# Fitting a minibinder to a bacteriophage protein

An exposed protein strand offers backbone hydrogen bonds that demand precise alignment, while aromatic rings nearby offer greasy surfaces that demand a matching shape. This site, on a bacteriophage protein from Enterobacterales, presents both to an 80-residue minibinder.

Target sequence: MAKKTQVEILVHTPFTFTDTKGEKVKFDAGRHNVDKDVAEHWFVVAHSNQTGGTSTSGSDEELQAQIDSLKTELDEKAKTIADLNEQIEAKDKANSVLSEQLEAAQKAVKEK

Starting binder: SPLYPLFILLTFEDKNGNERFYFVEAYVESIDEDTIREKAIEEGRRIKRRRGLKKVLLAEVAYFDPEEGVPSLFIFPLNN

Structure prediction before any mutation:
């Protein structure tokens, strides 16, 4: 059996991942089978849930809680960045529309 | 011009051959591969010098891609 282990992740926030070979992969929300190394990447973990969870049988509960808190904080920051960029994109789109309307109005006045 | 944040995780080799990791938040005027590479190289050289590290091995850059409208990760080797 090949040790190209595939694991399933559940992507909750769409993202793209460009590996060291320059290959870009788009991860839409939903289930994906990926190499274990990809599933464990900090960026992928921030945008997905992994089957098997994080619970361990009674060892380092305090460390696990800290890990979970940090993962949540990273996810919240990623969402905040995404929201701010959506606002920027909306403003850029609105500016483009206004610029086109202004240009058309200027043309109409000039031709009349 | 707007500034776009880059979240850069840099992997180094220290003088003992062990991997060391440093996180840097940087800002660029445009989101494209050349700009991202240039900024990561700049930050890698700065940290390598400041921390006395042997070389920069890898950059992992997280950013918001305005064309795709999603968070994106761009990984590339440096070997500096």
């Amino acid at each position: 059996m090949a040790k190209k282990t595939q694991v399933e992740i559940l992507v909750h926030t769409p993202f793209t991942f460009t590996d060291t070979k320059g290959e870009k992969v788009k991860f839409d929300a939903g289930r994906h089978n990926v190499d274990k190394d990809v599933a464990e990447h900090w960026f992928v973990v921030a945008h997905s849930n992994q089957t098997g969870g994080t619970s361990t049988s009674g060892s380092d509960e305090e460390l696990q809680a800290q890990i979970d808190s940090l993962k949540t904080e990273l996810d919240e920051k990623a969402k905040t960045i995404a929201d701010l960029n959506e606002q920027i994109e909306a403003k850029d789109k609105a500016n483009s529309v206004l610029s086109e309307q202004l240009e058309a109005a200027q043309k109409a006045v000039k031709e009349k | 011009s707007p500034l776009y944040p880059l979240f850069i995780l840099l992997t180094f080799e220290d003088k003992n051959g062990n991997e060391r990791f440093y996180f840097v938040e940087a800002y660029v005027e445009s989101i494209d591969e050349d700009t991202i590479r240039e900024k990561a190289i700049e930050e890698g050289r700065r940290i390598k010098r400041r921390r006395g590290l042997k070389k920069v091995l890898l950059a992992e850059v997280a950013y918001f891609d305005p064309e795709e409208g999603v968070p994106s990760l761009f990984i590339f080797p440096l070997n500096n």

Every verdict on binding here comes from a predicted interface score, and the structures too are computed rather than measured. Each variant is compared with the reference, the best design so far.

## 1. P71S

Problem: What happens when serine replaces the rigid Pro71 in the binder's fourth strand?

Solution: The score is essentially unchanged, so proline stays. Serine keeps the backbone hydrogen bond to target Thr16 but loses contact with target His47, and the binder shifts. That side-chain contact appears dispensable.

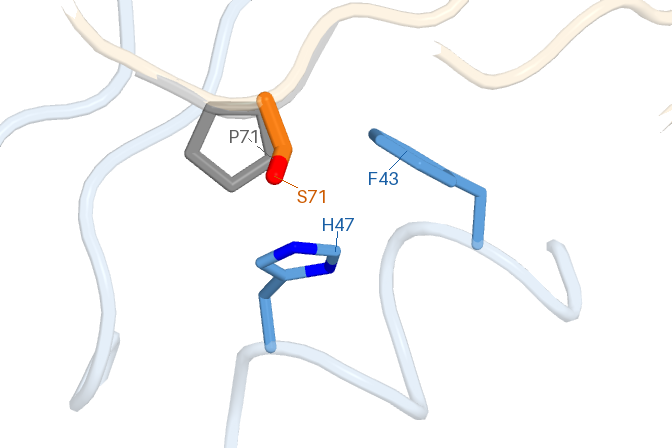
P71S near target Phe43 and His47, with the old binder overlaid on the new pose, the old side chain gray, the new one orange and target residues blue. These views use one predicted model apiece and draw its polar contacts as dashes; the text counts only contacts that most of the models share.

## 2. L73V

Problem: How does a shorter side chain fare at position 73 of the same strand?

Solution: L73V is superior by the score and becomes the reference. Valine preserves the backbone hydrogen bonds to target Thr16 and Thr18 and still rests against target Phe17 and Phe43, giving up leucine's contacts with His41 and Trp42. Its compact shape and natural preference for strands may let the two backbones pair more comfortably.

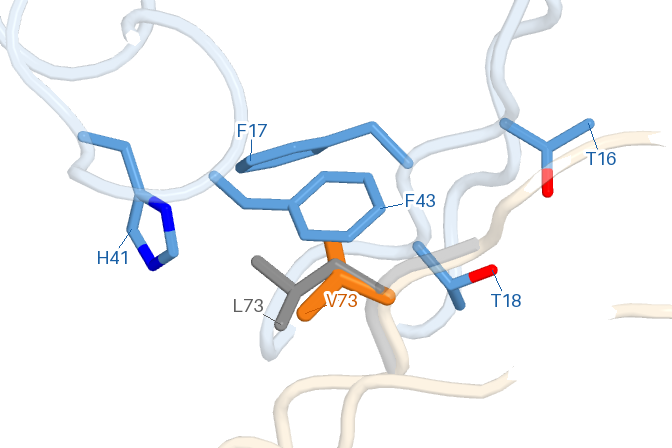
L73V with target Thr16, Phe17, Thr18, His41 and Phe43, the old binder overlaid on the new pose.

## 3. V73P

Problem: Can proline, also compact, stand in for binder Val73?

Solution: By the score, V73P is far inferior, and no reliable binding arrangement emerges. Proline has no backbone amide hydrogen, so it probably disrupts the pairing that valine makes with target Thr16 and Thr18.

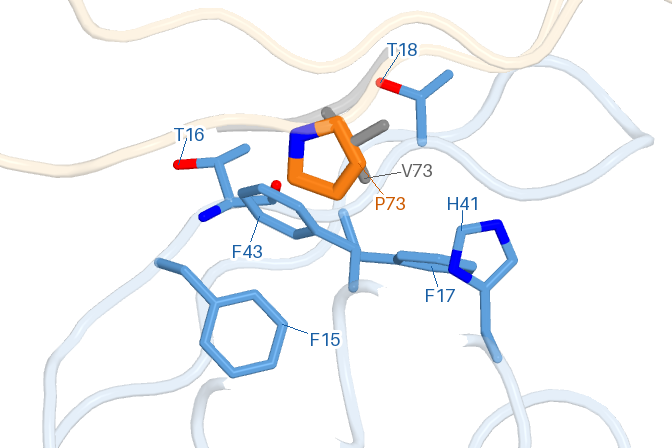
V73P beside target Phe15 through Thr18, His41 and Phe43.

## 4. A62G/V73L/P77E

Problem: What comes of glycine in the binder's third strand, combined with leucine and glutamate in its fourth?

Solution: The variant is far inferior by the score and cannot be placed with confidence. In the reference, binder Ala62 touches target Trp42 and Phe43, and binder Pro77 touches target Thr20. Losing alanine's methyl group, enlarging Val73 and adding a charge could each contribute.

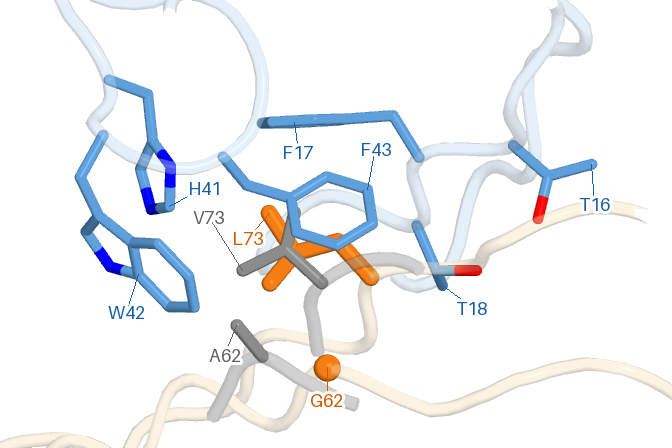
V73L and A62G with target Thr16 through Thr18 and His41 through Phe43.

## 5. E60D/P71S/I75L

Problem: What comes of a shorter acid in the binder's third strand, combined with serine and leucine in its fourth?

Solution: This combination is superior by the score, and all three mutations carry forward. Binder Asp60 keeps glutamate's hydrogen bonds to target His41 and Trp42 and now also nestles against the tryptophan. Binder Leu75 retains isoleucine's contacts and adds target Asp19, while binder Ser71 again lets go of target His47. Since P71S alone was neutral earlier, a closer fit at 60 or 75 is plausible, but neither is isolated.

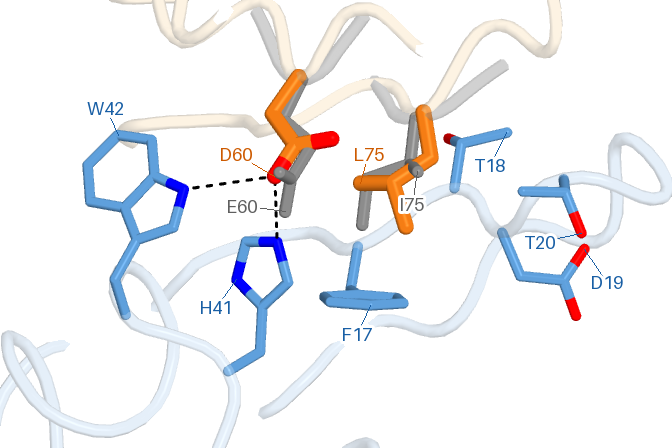
I75L and E60D with target Phe17 through Thr20, His41 and Trp42, the old binder overlaid on the new pose.

## 6. V73F

Problem: Does an aromatic ring suit binder position 73?

Solution: V73F proves far inferior by the score, leaving the complex uncertain. The space valine occupies against target Phe17 and Phe43 is probably too tight for a ring while the backbones stay paired.

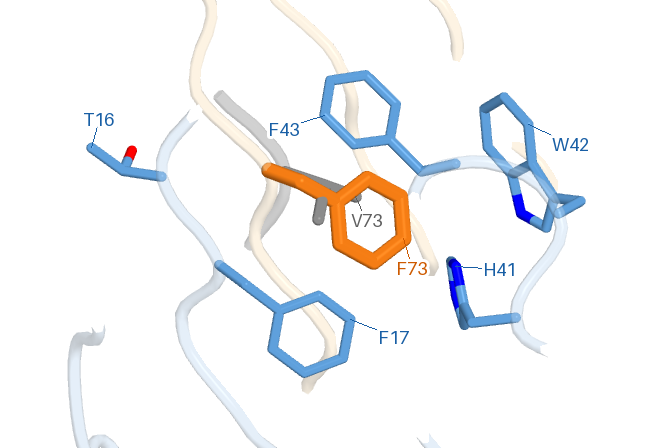
V73F superimposed on the earlier pose, with target Thr16, Phe17 and His41 through Phe43.

## 7. F74Q

Problem: Can polar glutamine replace Phe74 in the binder's fourth strand?

Solution: The result is far inferior by the score, with no dependable placement on the target. Binder Phe74 lies against target Thr18, and its ring may shield the paired strands in a way flexible glutamine cannot.

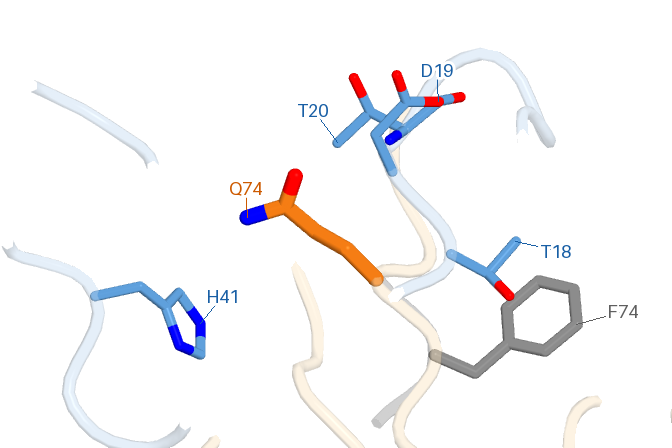
F74Q superimposed on the earlier pose, with target Thr18 through Thr20 and His41.

## 8. V73L

Problem: Now that its neighbors have changed, how does leucine fare at binder position 73?

Solution: It is far inferior by the score. The backbone bonds survive and leucine reaches target His41, but binder Leu75 loses its own contact with that histidine. Elsewhere, binder Phe23 gains a contact with target Leu74. The longer side chain may crowd a surface that Leu75 otherwise covers.

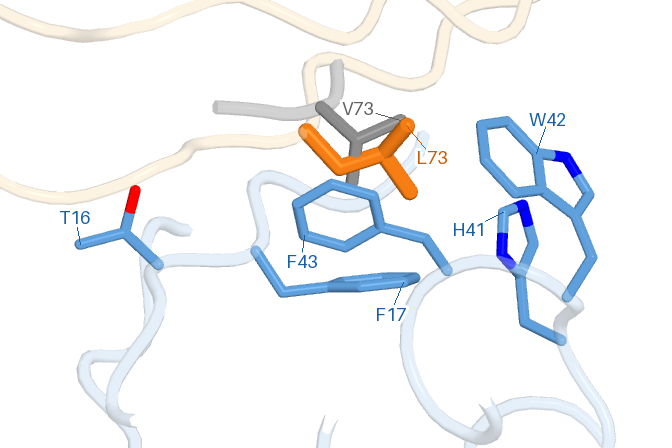
V73L with target Thr16, Phe17 and His41 through Phe43.

## 9. S71L

Problem: What does hydrophobic leucine do in place of binder Ser71?

Solution: S71L is inferior by the score. Leucine keeps the backbone bond to target Thr16 and restores contact with target His47, but the binder moves and its Val70 leaves target Pro14. Proline also touched His47 without penalty, so leucine's bulk is the likelier cause.

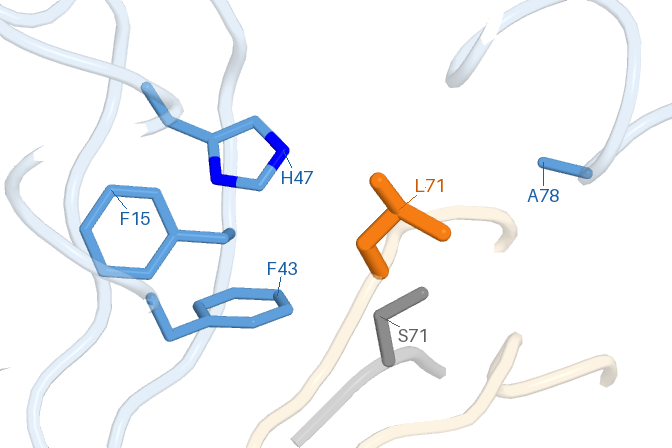
S71L with target Phe15, Phe43, His47 and Ala78.

## 10. F23V/E25K/A62I

Problem: How do a smaller side chain and a charge reversal in the binder's second strand combine with isoleucine in its third?

Solution: Together they are far inferior by the score and yield no trustworthy complex. Binder Phe23 and Glu25 have no consistent target contact in the reference, whereas Ala62 sits against target Trp42 and Phe43. Isoleucine may crowd those rings, though the other mutations cannot be ruled out.

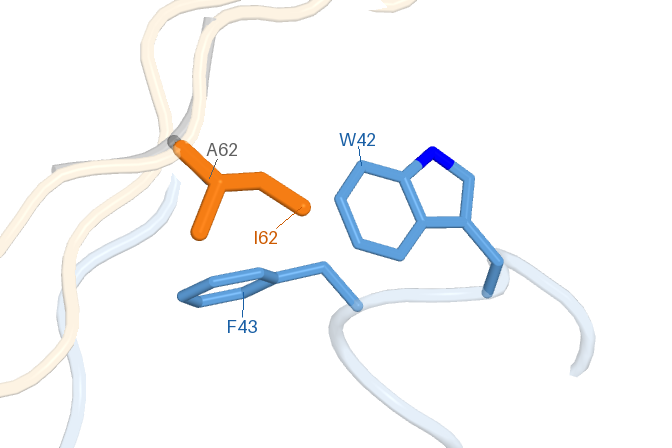
A62I superimposed on the earlier pose, with target Trp42 and Phe43.

## 11. F23Y/V73L/L75I

Problem: What if tyrosine enters the binder's second strand while positions 73 and 75 regain their starting residues?

Solution: The score rates this variant far inferior. Binder Tyr23 reaches target Ile81, and binder Leu73 reaches target His41. However, binder position 75 loses target Asp19 and His41, and binder Asp60 loses both its hydrogen bond and its packing with target Trp42. V73L alone carries a large penalty and may be enough to explain this one.

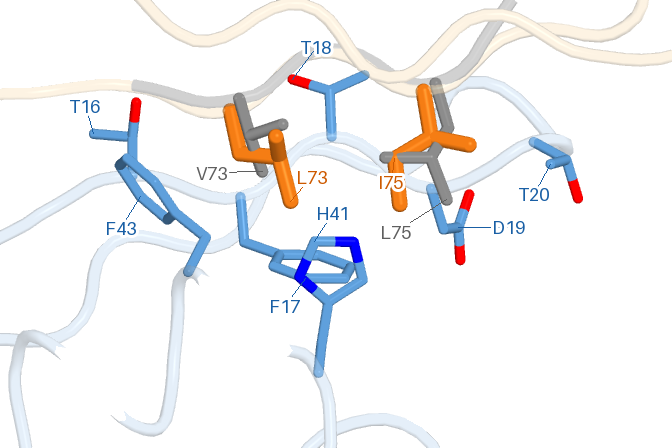
V73L and L75I with target Thr16 through Thr20, His41 and Phe43, the old binder overlaid on the new pose.

## 12. V73I

Problem: Does isoleucine, branched like valine but one carbon larger, suit binder position 73?

Solution: V73I is inferior by the score. It keeps valine's contacts and adds target His41 and Trp42, while binder Ala62 loses touch with that tryptophan. The penalty is milder than leucine's, suggesting that branching near the backbone helps but size still matters.

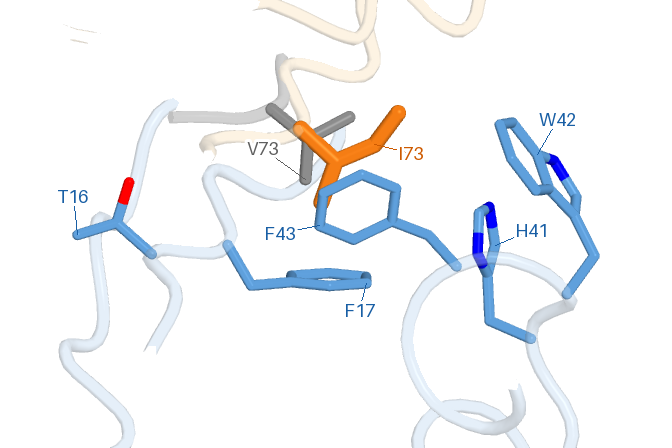
V73I with target Thr16, Phe17 and His41 through Phe43.

## 13. D60V

Problem: Can strand-favoring valine replace Asp60 in the binder's third strand?

Solution: D60V comes out far inferior by the score, and its position on the target is unresolved. Valine's side chain cannot hydrogen-bond to target His41 and Trp42 as both aspartate and glutamate do, which likely explains the drop.

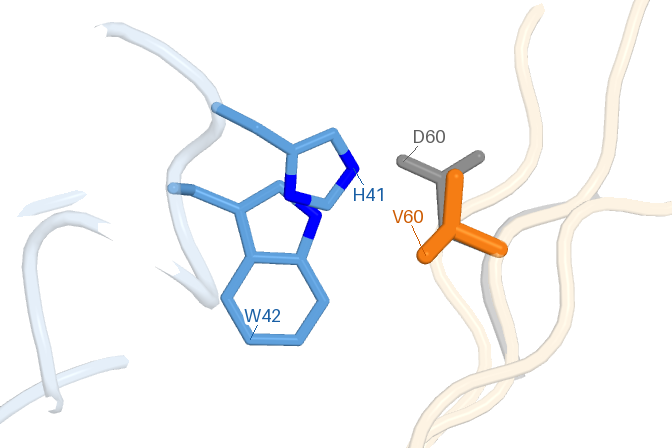
D60V superimposed on the earlier pose, with target His41 and Trp42.

## 14. L75M

Problem: How does unbranched methionine compare with Leu75 in the binder's fourth strand?

Solution: By the score it is far inferior, with no convincing bound arrangement. Leucine fits against target Phe17, Asp19, Thr20 and His41. A more flexible chain may fill that space less firmly, although the contacts do not explain so large an effect.

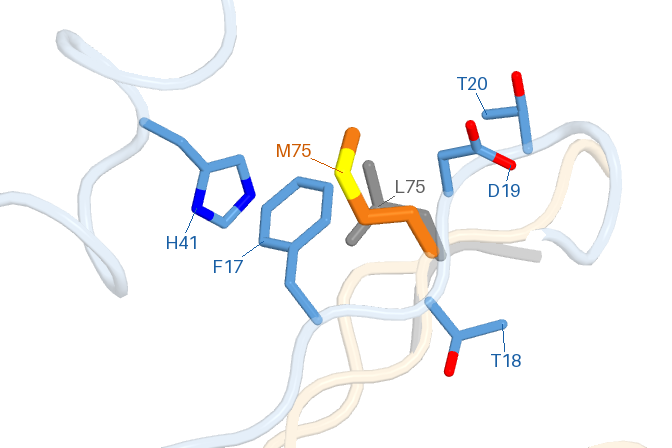
L75M superimposed on the earlier pose, with target Phe17 through Thr20 and His41.

## 15. F7L

Problem: How does leucine compare with Phe7 in the binder's first strand?

Solution: F7L is superior by the score and joins the reference. Phenylalanine touched target Ile81, whereas leucine meets target Trp42, Leu70 and Leu74. The smaller side chain seems to settle more readily among these hydrophobic helix residues.

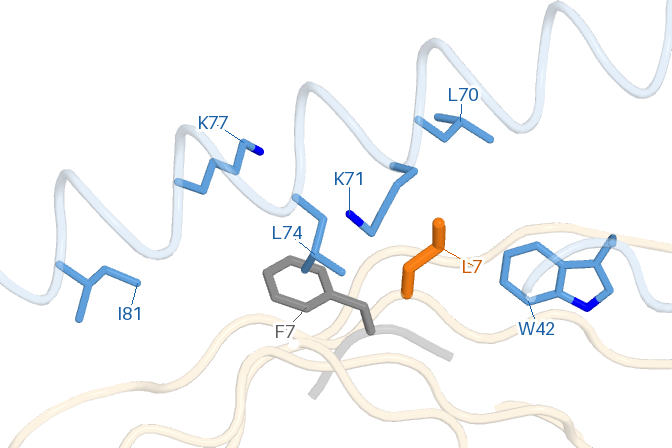
F7L with target Trp42, Leu70, Lys71, Leu74, Lys77 and Ile81.

## 16. K55R

Problem: Does exchanging lysine for arginine matter in the binder's third strand?

Solution: K55R is about level by the score, and lysine is retained. Both residues are positively charged, and neither makes lasting contact with the target.

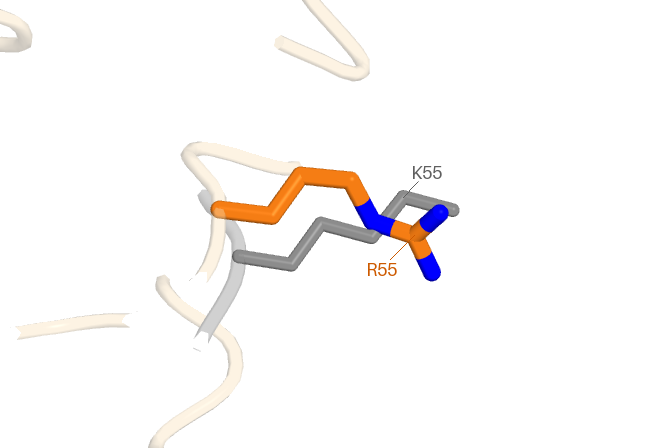
K55R, with no target residue near enough to draw.

## 17. F74V

Problem: Can a small hydrophobic residue serve in place of binder Phe74?

Solution: F74V is far inferior by the score, and the binder finds no reliable placement. Neither valine nor glutamine substitutes for the ring beside target Thr18, suggesting that its broad surface matters, either at the interface or for the binder's own fold.

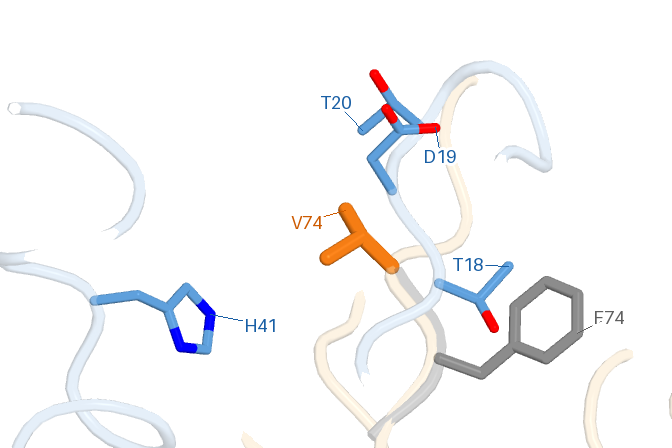
F74V superimposed on the earlier pose, with target Thr18 through Thr20 and His41.

## What this target wants from a binder

The best design is variant 15, which carries F7L/E60D/P71S/L73V/I75L. It is far superior to the start by the score, and its interface is predicted with confidence.

Final binder: SPLYPLLILLTFEDKNGNERFYFVEAYVESIDEDTIREKAIEEGRRIKRRRGLKKVLLADVAYFDPEEGVSSVFLFPLNN

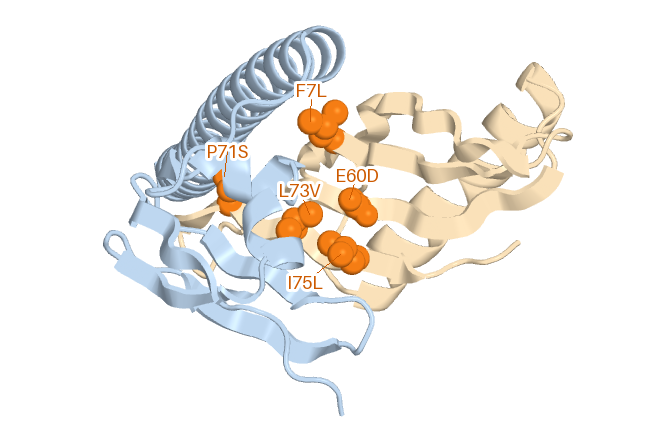
The final complex, with the target pale blue, the binder pale orange and side chains that differ from the start shown as orange spheres.

The predictions favor a binder strand that pairs with target Thr16 and Thr18 through the backbone of positions 71, 73 and 75. Along that binder strand, they prefer serine or proline at 71, compact valine at 73 against target Phe17 and Phe43, and phenylalanine at 74. Leucine at 75 covers target Phe17 and His41, though its advantage over isoleucine is never isolated.

Beside the strand, the favored binder has an acid at 60 to hydrogen-bond with target His41 and Trp42, and leucine at 7 to meet the target's helices. It keeps a small alanine at 62, a position changed only in combinations. In the final model, binder Pro5, Leu9 and Phe23 extend the hydrophobic surface, and binder Glu25 forms a salt bridge with target Lys77.

The predictions disfavor proline or anything larger than valine at binder position 73, leucine at 71, methionine at 75, and removal of the ring at 74 or the hydrogen-bonding group at 60. A side chain that touches more of the target is no guarantee of tighter predicted binding, especially when its neighbors lose contacts in exchange.